Mutating an antibody Fv against a translation initiation inhibitor

The target is a translation initiation inhibitor from Pseudomonadota: MTIQRIEPGARMSGAVVHGNIVYLSGQVGREGDDVQTQARTALAEVDRLLEKAGSHKSRILQATLWLADMADFPAMNPVWEAWIDPANPPARATGEARLAAPGLKFEVIVVAALND

The starting Fv has a heavy chain (HC) and a light chain (LC), each numbered sequentially: VH: DVQLQESGPSLVKPSQTLSLTCSVTGDLTSVFVWSWIRKFPGNRLEYMGYVSFSGRAKYNPSLKSRISITRDTSKNQYYLDLNSVTTEDTATYYCANLGFDYWGQGTLVTVSA VL: DIVLTQSPATLSVTPGNSVSLSCRASQSVSNVLHWYQQKSHESPRLLIKYASQRESGIPSRFSGSGSGTDFTLSINSVETEDFGMYFCQQVYSFPFTFGGGTKLEIK

Backbone model:
């Protein structure tokens, strides 16, 4: 099976497809935005990359959510719940992590199946 | 289910440190962040701060130089220390989870000479 | 800090009638606003989370609405057990803040 790289850059791809599975790079929002805006920005990028890979949020298998500060969980979680396909919720894990830049509050890492 | 219970002295003298314990029992997977909240006479509620499972704490700026929230995960307890108290710190003190669906019963702390 | 203003401060009602309680935020809190009931000598009891989601075990006569800056708690057909204090809380931005409360009392 061929490995397909979507939006490859010098050090990472936006997404990588192998077999029937797509692996997205971690998606973040803009430093300085509040956590809800960062989550919306990151999830919109997930939607865009999944579409480009021939997938959809209803096909997400696993989602890992990182918060820089767990105090942001109450504000973040409604954005997530409004975004997901309620008929096909992914296997989600949420935790605390120091993110790559100090102004980042949210990161999402998605693994999905391709569309049938 | 999670049960939270506050304990500590009911009377503290001005300039002393107020120290309270929140004991947690039940399903601990739903308590990642331990909060302290107080209710003043006259029904004003104030969120004081939290400590996370990792030990990271964040405090209301109104209290930042006087407050410390810590935890002992081996005992499932977390602690409030409020330094240099005055009569204005007289309140009922509550612990709660981040979802705010579980609260302790509250403990009244009176600050007086 | 985000200021929450509750009105009215006191609301007198005859059991069986319906009431609405207001909470207004000084800036948008999206829908990240909770409502609590607190009776004398008790802890706050979460009624409504995220503006409109009724907590498990809360009677259907309680409902919430609003987003952004204007929020409403509605109680249809008030029962005698509903009298007490009601608070709103924003959990959108740290430090989390509470409204000043509305006292619901028998008319």
């Amino acid at each position: 099976m061929t490995i397909q790289r979507i939006e490859p850059g010098a050090r990472m791809s936006g997404a990588v497809v192998h077999g029937n599975i797509v692996y997205l790079s971690g998606q973040v929002g803009r430093e300085g935005d509040d956590v809800q805006t960062q989550a919306r920005t990151a999830l919109a990028e997930v939607d865009r990359l999944l579409e480009k890979a021939g997938s959809h949020k209803s096909r997400i298998l696993q989602a890992t959510l990182w918060l820089a500060d767990m105090a942001d969980f109450p504000a973040m979680n409604p954005v997530w719940e409004a975004w997901i396909d309620p008929a096909n919720p992914p296997a989600r894990a949420t935790g605390e992590a120091r993110l790559a830049a100090p102004g980042l509050k949210f990161e999402v890492i998605v693994v999905a199946a391709l569309n049938d | 289910d999670v049960q939270l219970q506050e304990s500590g002295p009911s009377l503290v003298k001005p300039s002393q440190t107020l120290s309270l314990t929140c004991s947690v029992t039940g399903d601990l997977t739903s308590v990642f962040v331990w909060s302290w909240i107080r209710k003043f006479p006259g029904n004003r509620l104030e969120y004081m701060g939290y400590v996370s499972f990792s030990g990271r704490a964040k405090y209301n700026p109104s209290l930042k130089s006087r407050i410390s929230i810590t935890r002992d995960t081996s005992k499932n307890q977390y602690y409030l220390d409020l330094n240099s108290v005055t009569t204005e710190d007289t309140a009922t003190y509550y612990c709660a989870n981040l979802g705010f669906d579980y609260w302790g019963q509250g403990t009244l702390v009176t600050v007086s000479a | 800090d985000i200021v929450l203003t509750q009105s009215p401060a006191t609301l007198s009602v005859t059991p069986g009638n319906s009431v609405s309680l207001s909470c207004r935020a000084s800036q948008s809190v999206s829908n990240v606003l909770h409502w609590y009931q607190q009776k004398s000598h008790e802890s706050p009891r979460l009624l409504i989370k995220y503006a409109s989601q009724r907590e498990s075990g809360i009677p259907s006569r309680f409902s919430g609405s609003g987003s952004g800056t204007d929020f409403t708690l509605s109680i249809n057909s008030v029962e005698t057990e509903d009298f007490g204090m009601y608070f709103c809380q924003q959990v959108y931005s740290f430090p989390f803040t509470f409204g000043g409360g509305t006292k619901l009392e028998i008319k």

All structures and effects on binding described here are computed, not measured.

1. Assume HC Tyr50 to Arg is introduced into the starting design, the current lead. Is binding predicted to drop? Yes, sharply. In CDR-H2, the tyrosine hydrogen-bonds to target Asp69 and rests against target Ala71. Arginine might seem a good partner for aspartate, but the complex can no longer be modelled reliably, which suggests that charge cannot replace the ring's fit.

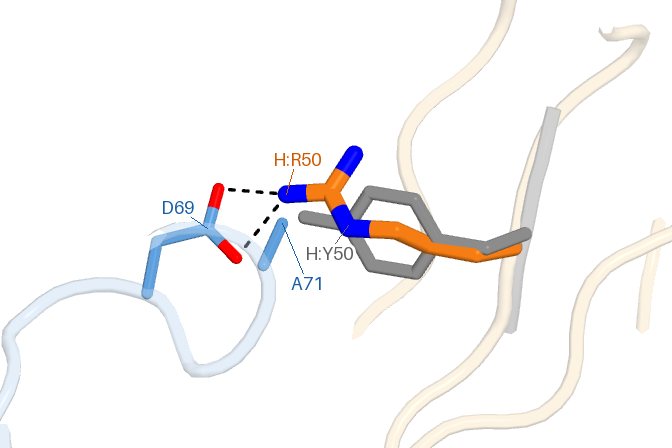
HC Tyr50 to Arg near target Asp69 and Ala71, with the old side chain gray, the new one orange and target residues blue. The close-ups each come from a single predicted structure, whose polar contacts are dashed; the description keeps to bonds found in a majority of the models.

2. Does HC Leu98 to Ser help, hurt or leave predicted binding unchanged? It hurts badly. This CDR-H3 leucine lies against Pro74 in a target helix. With serine, no dependable binding geometry emerges, probably because a small polar group cannot cover proline's nonpolar ring.

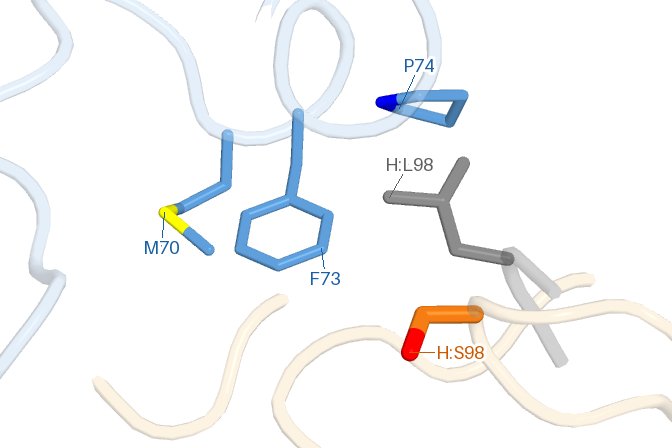
HC Leu98 to Ser near target Met70, Phe73 and Pro74.

3. What is the expected outcome of HC Ser52 to Thr? Binding is likely comparable to the current lead's. The CDR-H2 serine only grazes target Glu96, whereas threonine, with its extra methyl, meets target Met70. LC Phe94 also gains contact with target Ala71. These additions bring no clear advantage, so serine stays.

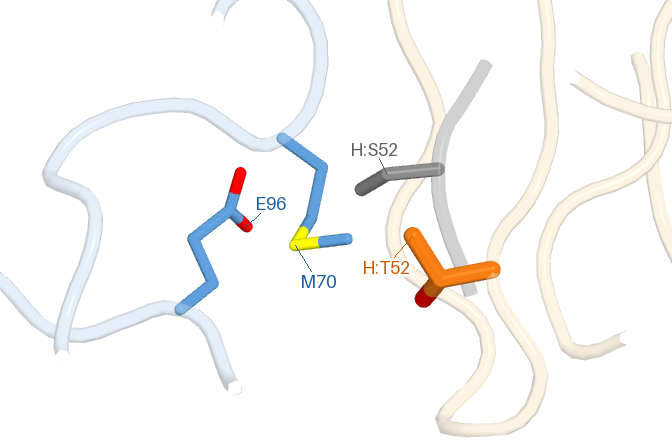
HC Ser52 to Thr near target Met70 and Glu96.

4. Does HC Tyr50 to Asp reduce predicted binding? Yes, greatly. The tyrosine's contacts with target Asp69 and Ala71 give way to an uncertain pose. Aspartate probably both leaves a gap and repels Asp69. Since arginine also fares poorly, losing the ring is the likelier common cause.

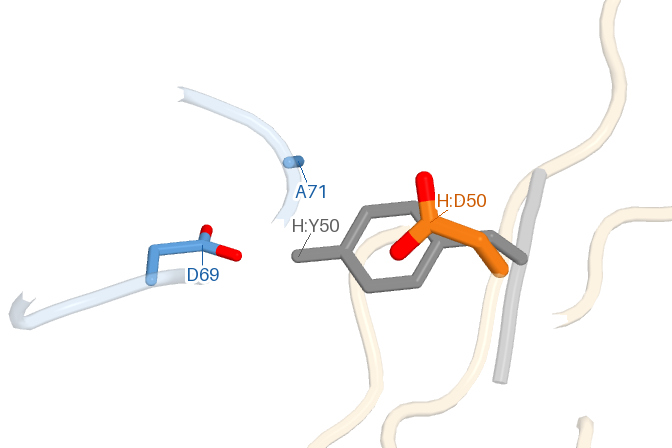
HC Tyr50 to Asp near target Asp69 and Ala71.

5. Suppose HC Arg56 to Ser is made. Is binding predicted to fall? No, it stays about level. This CDR-H2 arginine merely brushes target Ala68, Asp69 and Glu96, while serine hydrogen-bonds to Glu96. HC Lys58 settles against target Asp69, but LC Tyr50 loses its nonpolar contact with target Pro74. Gains and losses may cancel, and the current lead keeps arginine.

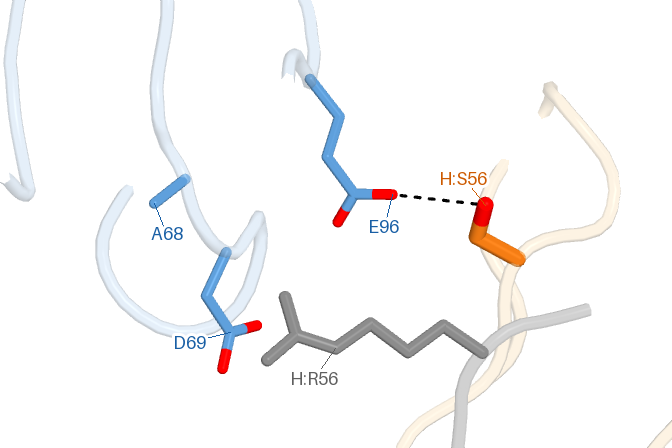
HC Arg56 to Ser near target Ala68, Asp69 and Glu96.

6. Is LC Tyr50 to Gly predicted to be helpful, harmful or neutral? Harmful. This CDR-L2 tyrosine hydrogen-bonds to the backbone of target Pro74 and lies across both that proline and target Pro78. Glycine has no side chain for either job, and the binder's placement becomes uncertain.

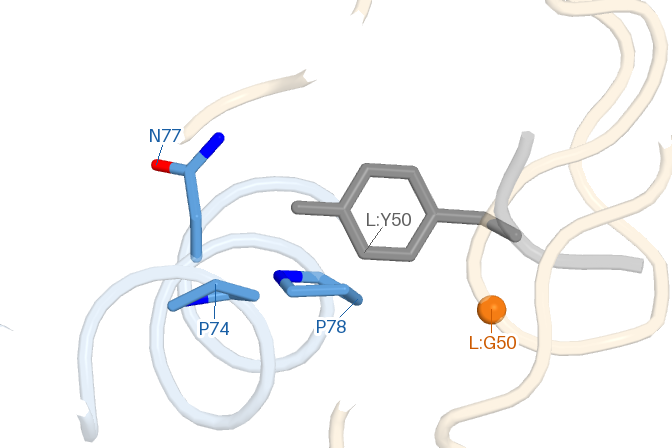
LC Tyr50 to Gly near target Pro74, Asn77 and Pro78.

7. How is HC Val31 to Arg expected to compare with the current lead? Binding is likely improved. The CDR-H1 valine has no consistent contact with the target, while the longer arginine just reaches target Ala93 and Thr94. So faint a contact does not explain the gain, though a positive charge may suit this acidic target. This candidate becomes the current lead.

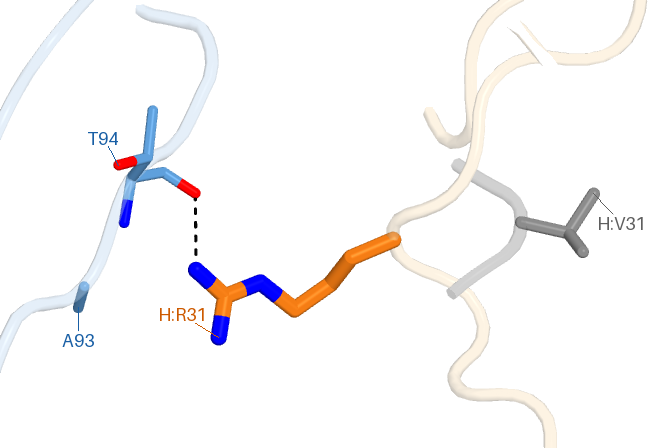
HC Val31 to Arg near target Ala93 and Thr94, with the old binder laid onto the new pose.

8. Does LC Tyr50 to Gln weaken predicted binding? Yes, severely, and no trustworthy pose is found. Glutamine can donate a hydrogen bond, as tyrosine does to the backbone of target Pro74. However, it lacks the broad ring that covers target Pro74 and Pro78, so polarity alone seems insufficient.

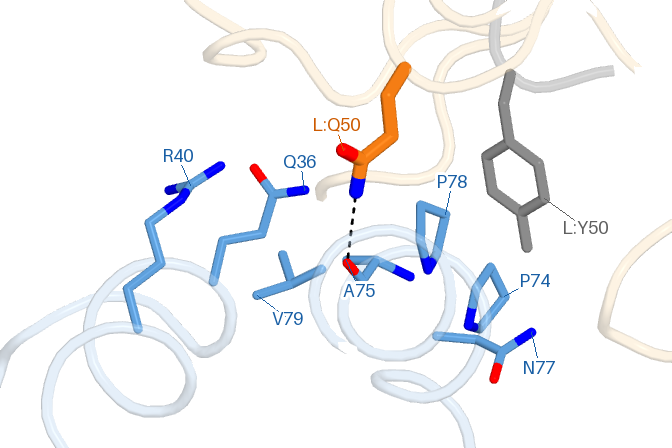
LC Tyr50 to Gln near target Gln36, Arg40, Pro74, Ala75, Asn77, Pro78 and Val79.

9. Assume LC Tyr92 to Asp is introduced. Is binding predicted to drop? Yes. The CDR-L3 tyrosine hydrogen-bonds to Asp34 in a target loop, whereas aspartate makes only glancing contact with target Ala75. Replacing a donor with a short acid plausibly costs that bond and adds repulsion from Asp34.

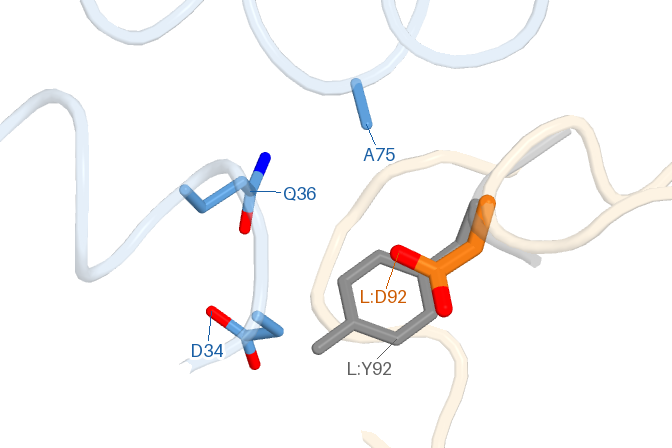
LC Tyr92 to Asp near target Asp34, Gln36 and Ala75.

10. Does HC Lys58 to His help, hurt or make no difference to predicted binding? It hurts. The CDR-H2 lysine forms a salt bridge with target Asp69, and histidine keeps only a hydrogen bond to it. Histidine is shorter and mostly uncharged at neutral pH, so the lost charge pairing is a likely cause.

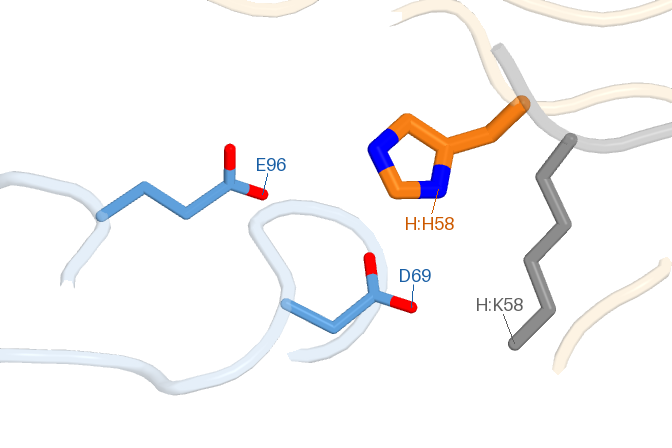
HC Lys58 to His near target Asp69 and Glu96.

11. What outcome is expected from LC Ser30 to Asn? Binding is likely better than the current lead's. The CDR-L1 serine hydrogen-bonds to target Gln36. Asparagine keeps that link and also bonds to target Asp34. Its longer amide, both donor and acceptor, appears well suited to this polar patch. The mutation joins HC Arg31 in the current lead.

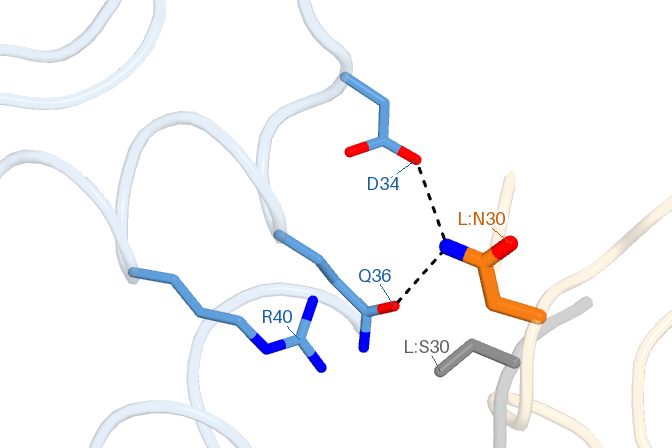
LC Ser30 to Asn near target Asp34, Gln36 and Arg40.

12. Does LC Tyr50 to Phe reduce predicted binding? Yes. Phenylalanine still lies against target Pro78, but loses the packing with target Pro74 and, lacking a hydroxyl, the bond to its backbone. A new contact between HC Val33 and target Met70 does not compensate. The hydroxyl thus seems to matter even when the ring remains.

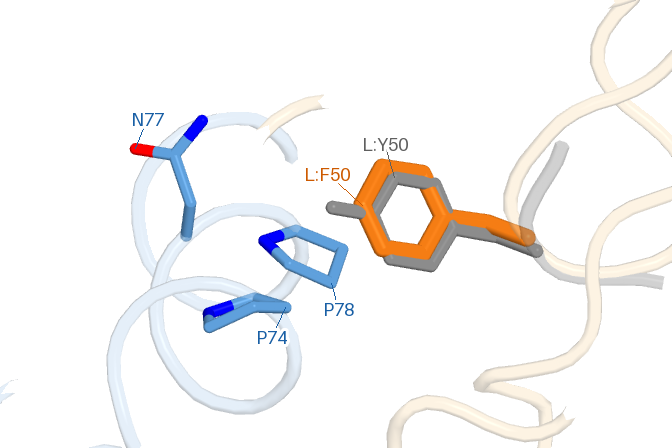
LC Tyr50 to Phe near target Pro74, Asn77 and Pro78.

13. Suppose HC Tyr50 to Thr and LC Asn31 to Ala are made together. Is binding predicted to fall? Yes, steeply. In the current lead, HC Tyr50 hydrogen-bonds to target Asp69 and the Ala71 backbone and nestles against target Met70 and Ala71. LC Asn31, in CDR-L1, hydrogen-bonds to target Gln36. Neither replacement holds a lasting contact, the binder shifts, and LC Phe94 leaves target Ala71. Earlier candidates make the tyrosine a suspect, but the mutations' effects cannot be separated.

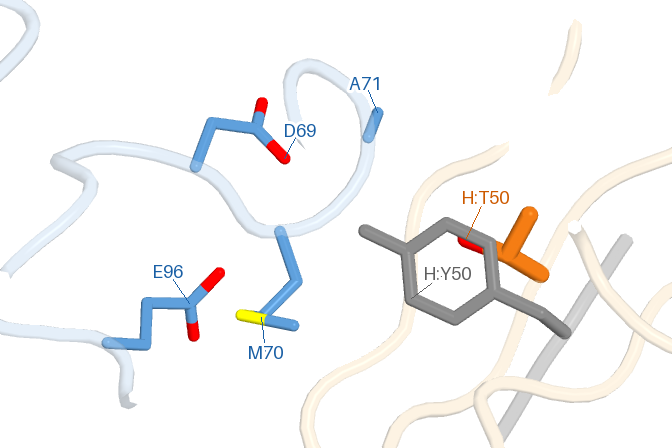
HC Tyr50 to Thr near target Asp69, Met70, Ala71 and Glu96.

14. Is LC Tyr50 to Leu predicted to help, hurt or be neutral? It hurts greatly, leaving no reliable pose. Leucine is nonpolar, but offers neither a flat face for target Pro74 and Pro78 nor a donor for the Pro74 backbone. Tyrosine apparently suits the site by supplying both, although the contacts do not explain why losing the side chain altogether costs less.

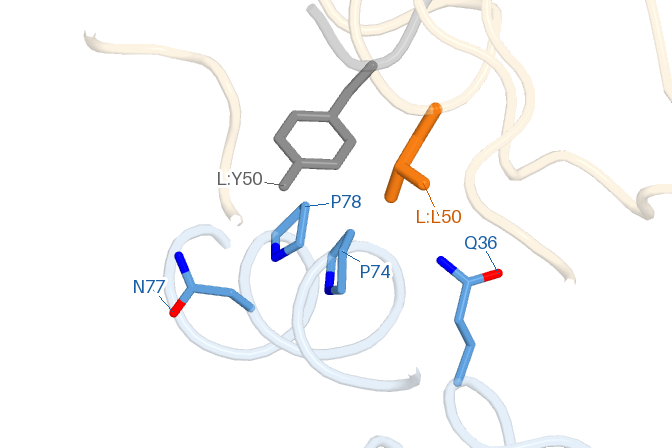
LC Tyr50 to Leu near target Gln36, Pro74, Asn77 and Pro78.

15. How is HC Lys58 to Arg with LC Phe94 to Met expected to compare with the current lead? Binding is likely impaired. Arginine preserves lysine's salt bridge and close contact with target Asp69. In CDR-L3, methionine only skims target Ala71, which phenylalanine meets snugly. That looser fit may be responsible, but neither mutation is tested alone.

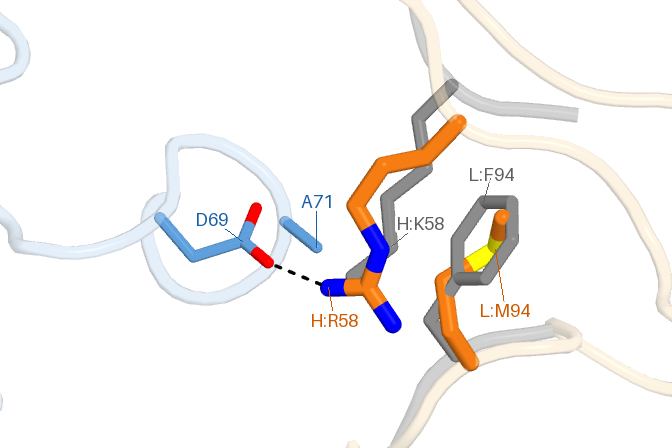
HC Lys58 to Arg and LC Phe94 to Met near target Asp69 and Ala71.

16. Does HC Val33 to Asp with LC Val32 to Thr reduce predicted binding? Yes. HC position 33, in CDR-H1, grazes target Met70 before and after, and LC position 32, in CDR-L1, stays against target Ala75. The unchanged contacts do not explain the loss. Both mutations put polar groups beside nonpolar ones, so either could carry a cost for shedding water.

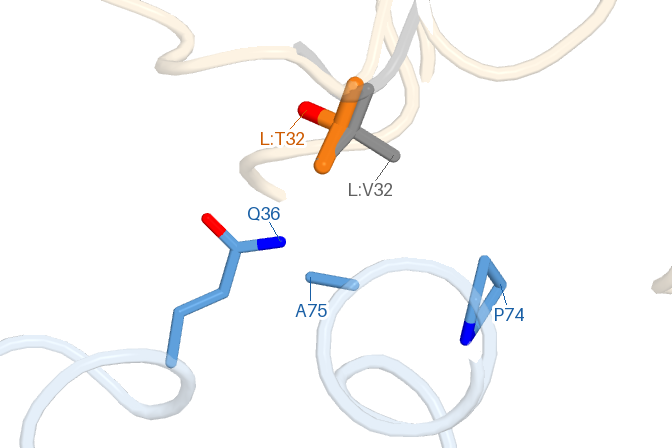
LC Val32 to Thr near target Gln36, Pro74 and Ala75.

17. Assume HC Val33 to Leu and LC Val91 to Leu are introduced. Is binding predicted to drop? No, it is predicted to rise. HC Leu33 sits firmly against target Met70, which valine only brushes, and LC Leu91 in CDR-L3 maintains valine's contact with target Pro74. HC Leu98 also gains contact with target Phe73. Meanwhile, HC Tyr50 loses its hydrogen bond to target Asp69, and HC Lys58 sits less closely against Asp69 but keeps the salt bridge. Fuller nonpolar packing may outweigh these losses, though neither leucine can be credited alone. Both enter the current lead.

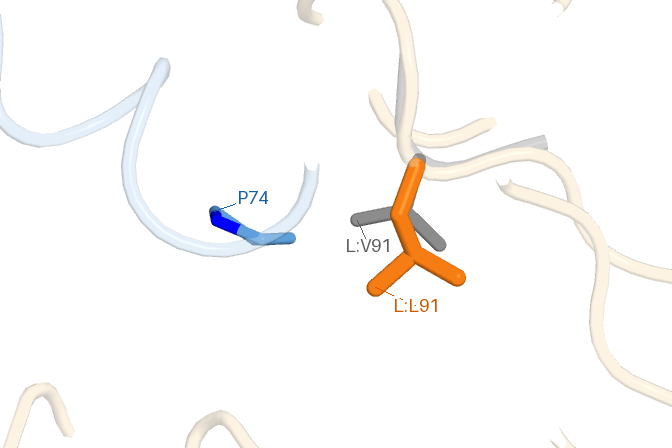
LC Val91 to Leu near target Pro74.

The best design overall carries HC Val31 to Arg, HC Val33 to Leu, LC Ser30 to Asn and LC Val91 to Leu. It is predicted to bind far better than the start, and its interface is modelled with confidence: VH: DVQLQESGPSLVKPSQTLSLTCSVTGDLTSRFLWSWIRKFPGNRLEYMGYVSFSGRAKYNPSLKSRISITRDTSKNQYYLDLNSVTTEDTATYYCANLGFDYWGQGTLVTVSA VL: DIVLTQSPATLSVTPGNSVSLSCRASQSVNNVLHWYQQKSHESPRLLIKYASQRESGIPSRFSGSGSGTDFTLSINSVETEDFGMYFCQQLYSFPFTFGGGTKLEIK

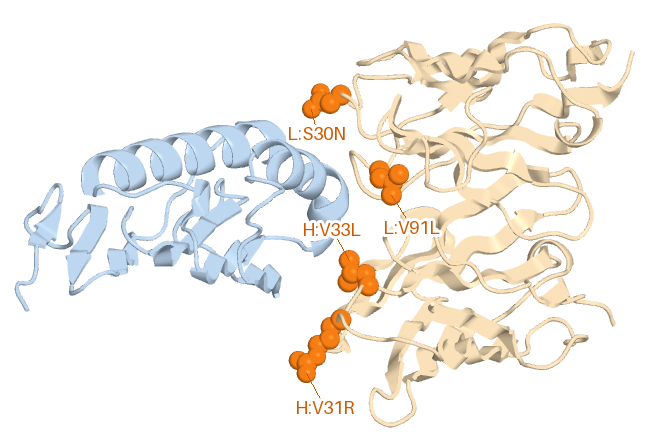
The final complex, with the target pale blue, the binder pale orange and side chains that differ from the start as orange spheres.

The predictions favor nonpolar cover for the target's helical surface from Met70 to Pro78. Leucines at HC 33, HC 98 and LC 91 meet target Met70, Phe73 and Pro74, while LC Phe94 and Phe96 meet target Ala71 and LC Val32 meets target Ala75. They favor tyrosine at both HC 50 and LC 50, where each ring packs against this surface and each residue hydrogen-bonds to the target backbone, at Ala71 and Pro74 respectively.

Around that core, the predictions favor positive charge at HC 58 for target Asp69, and hydrogen-bonding side chains at LC Asn30, Asn31 and Tyr92 for target Asp34 and Gln36. Arginine is preferred to valine at HC 31, for unclear reasons. HC Arg56 forms a salt bridge with target Glu96 in the final model, although serine there, like threonine at HC 52, makes little difference in the starting design. The predictions argue against replacing either Tyr50, placing acids near target Asp34 or Asp69, and making the nonpolar contacts smaller or more polar.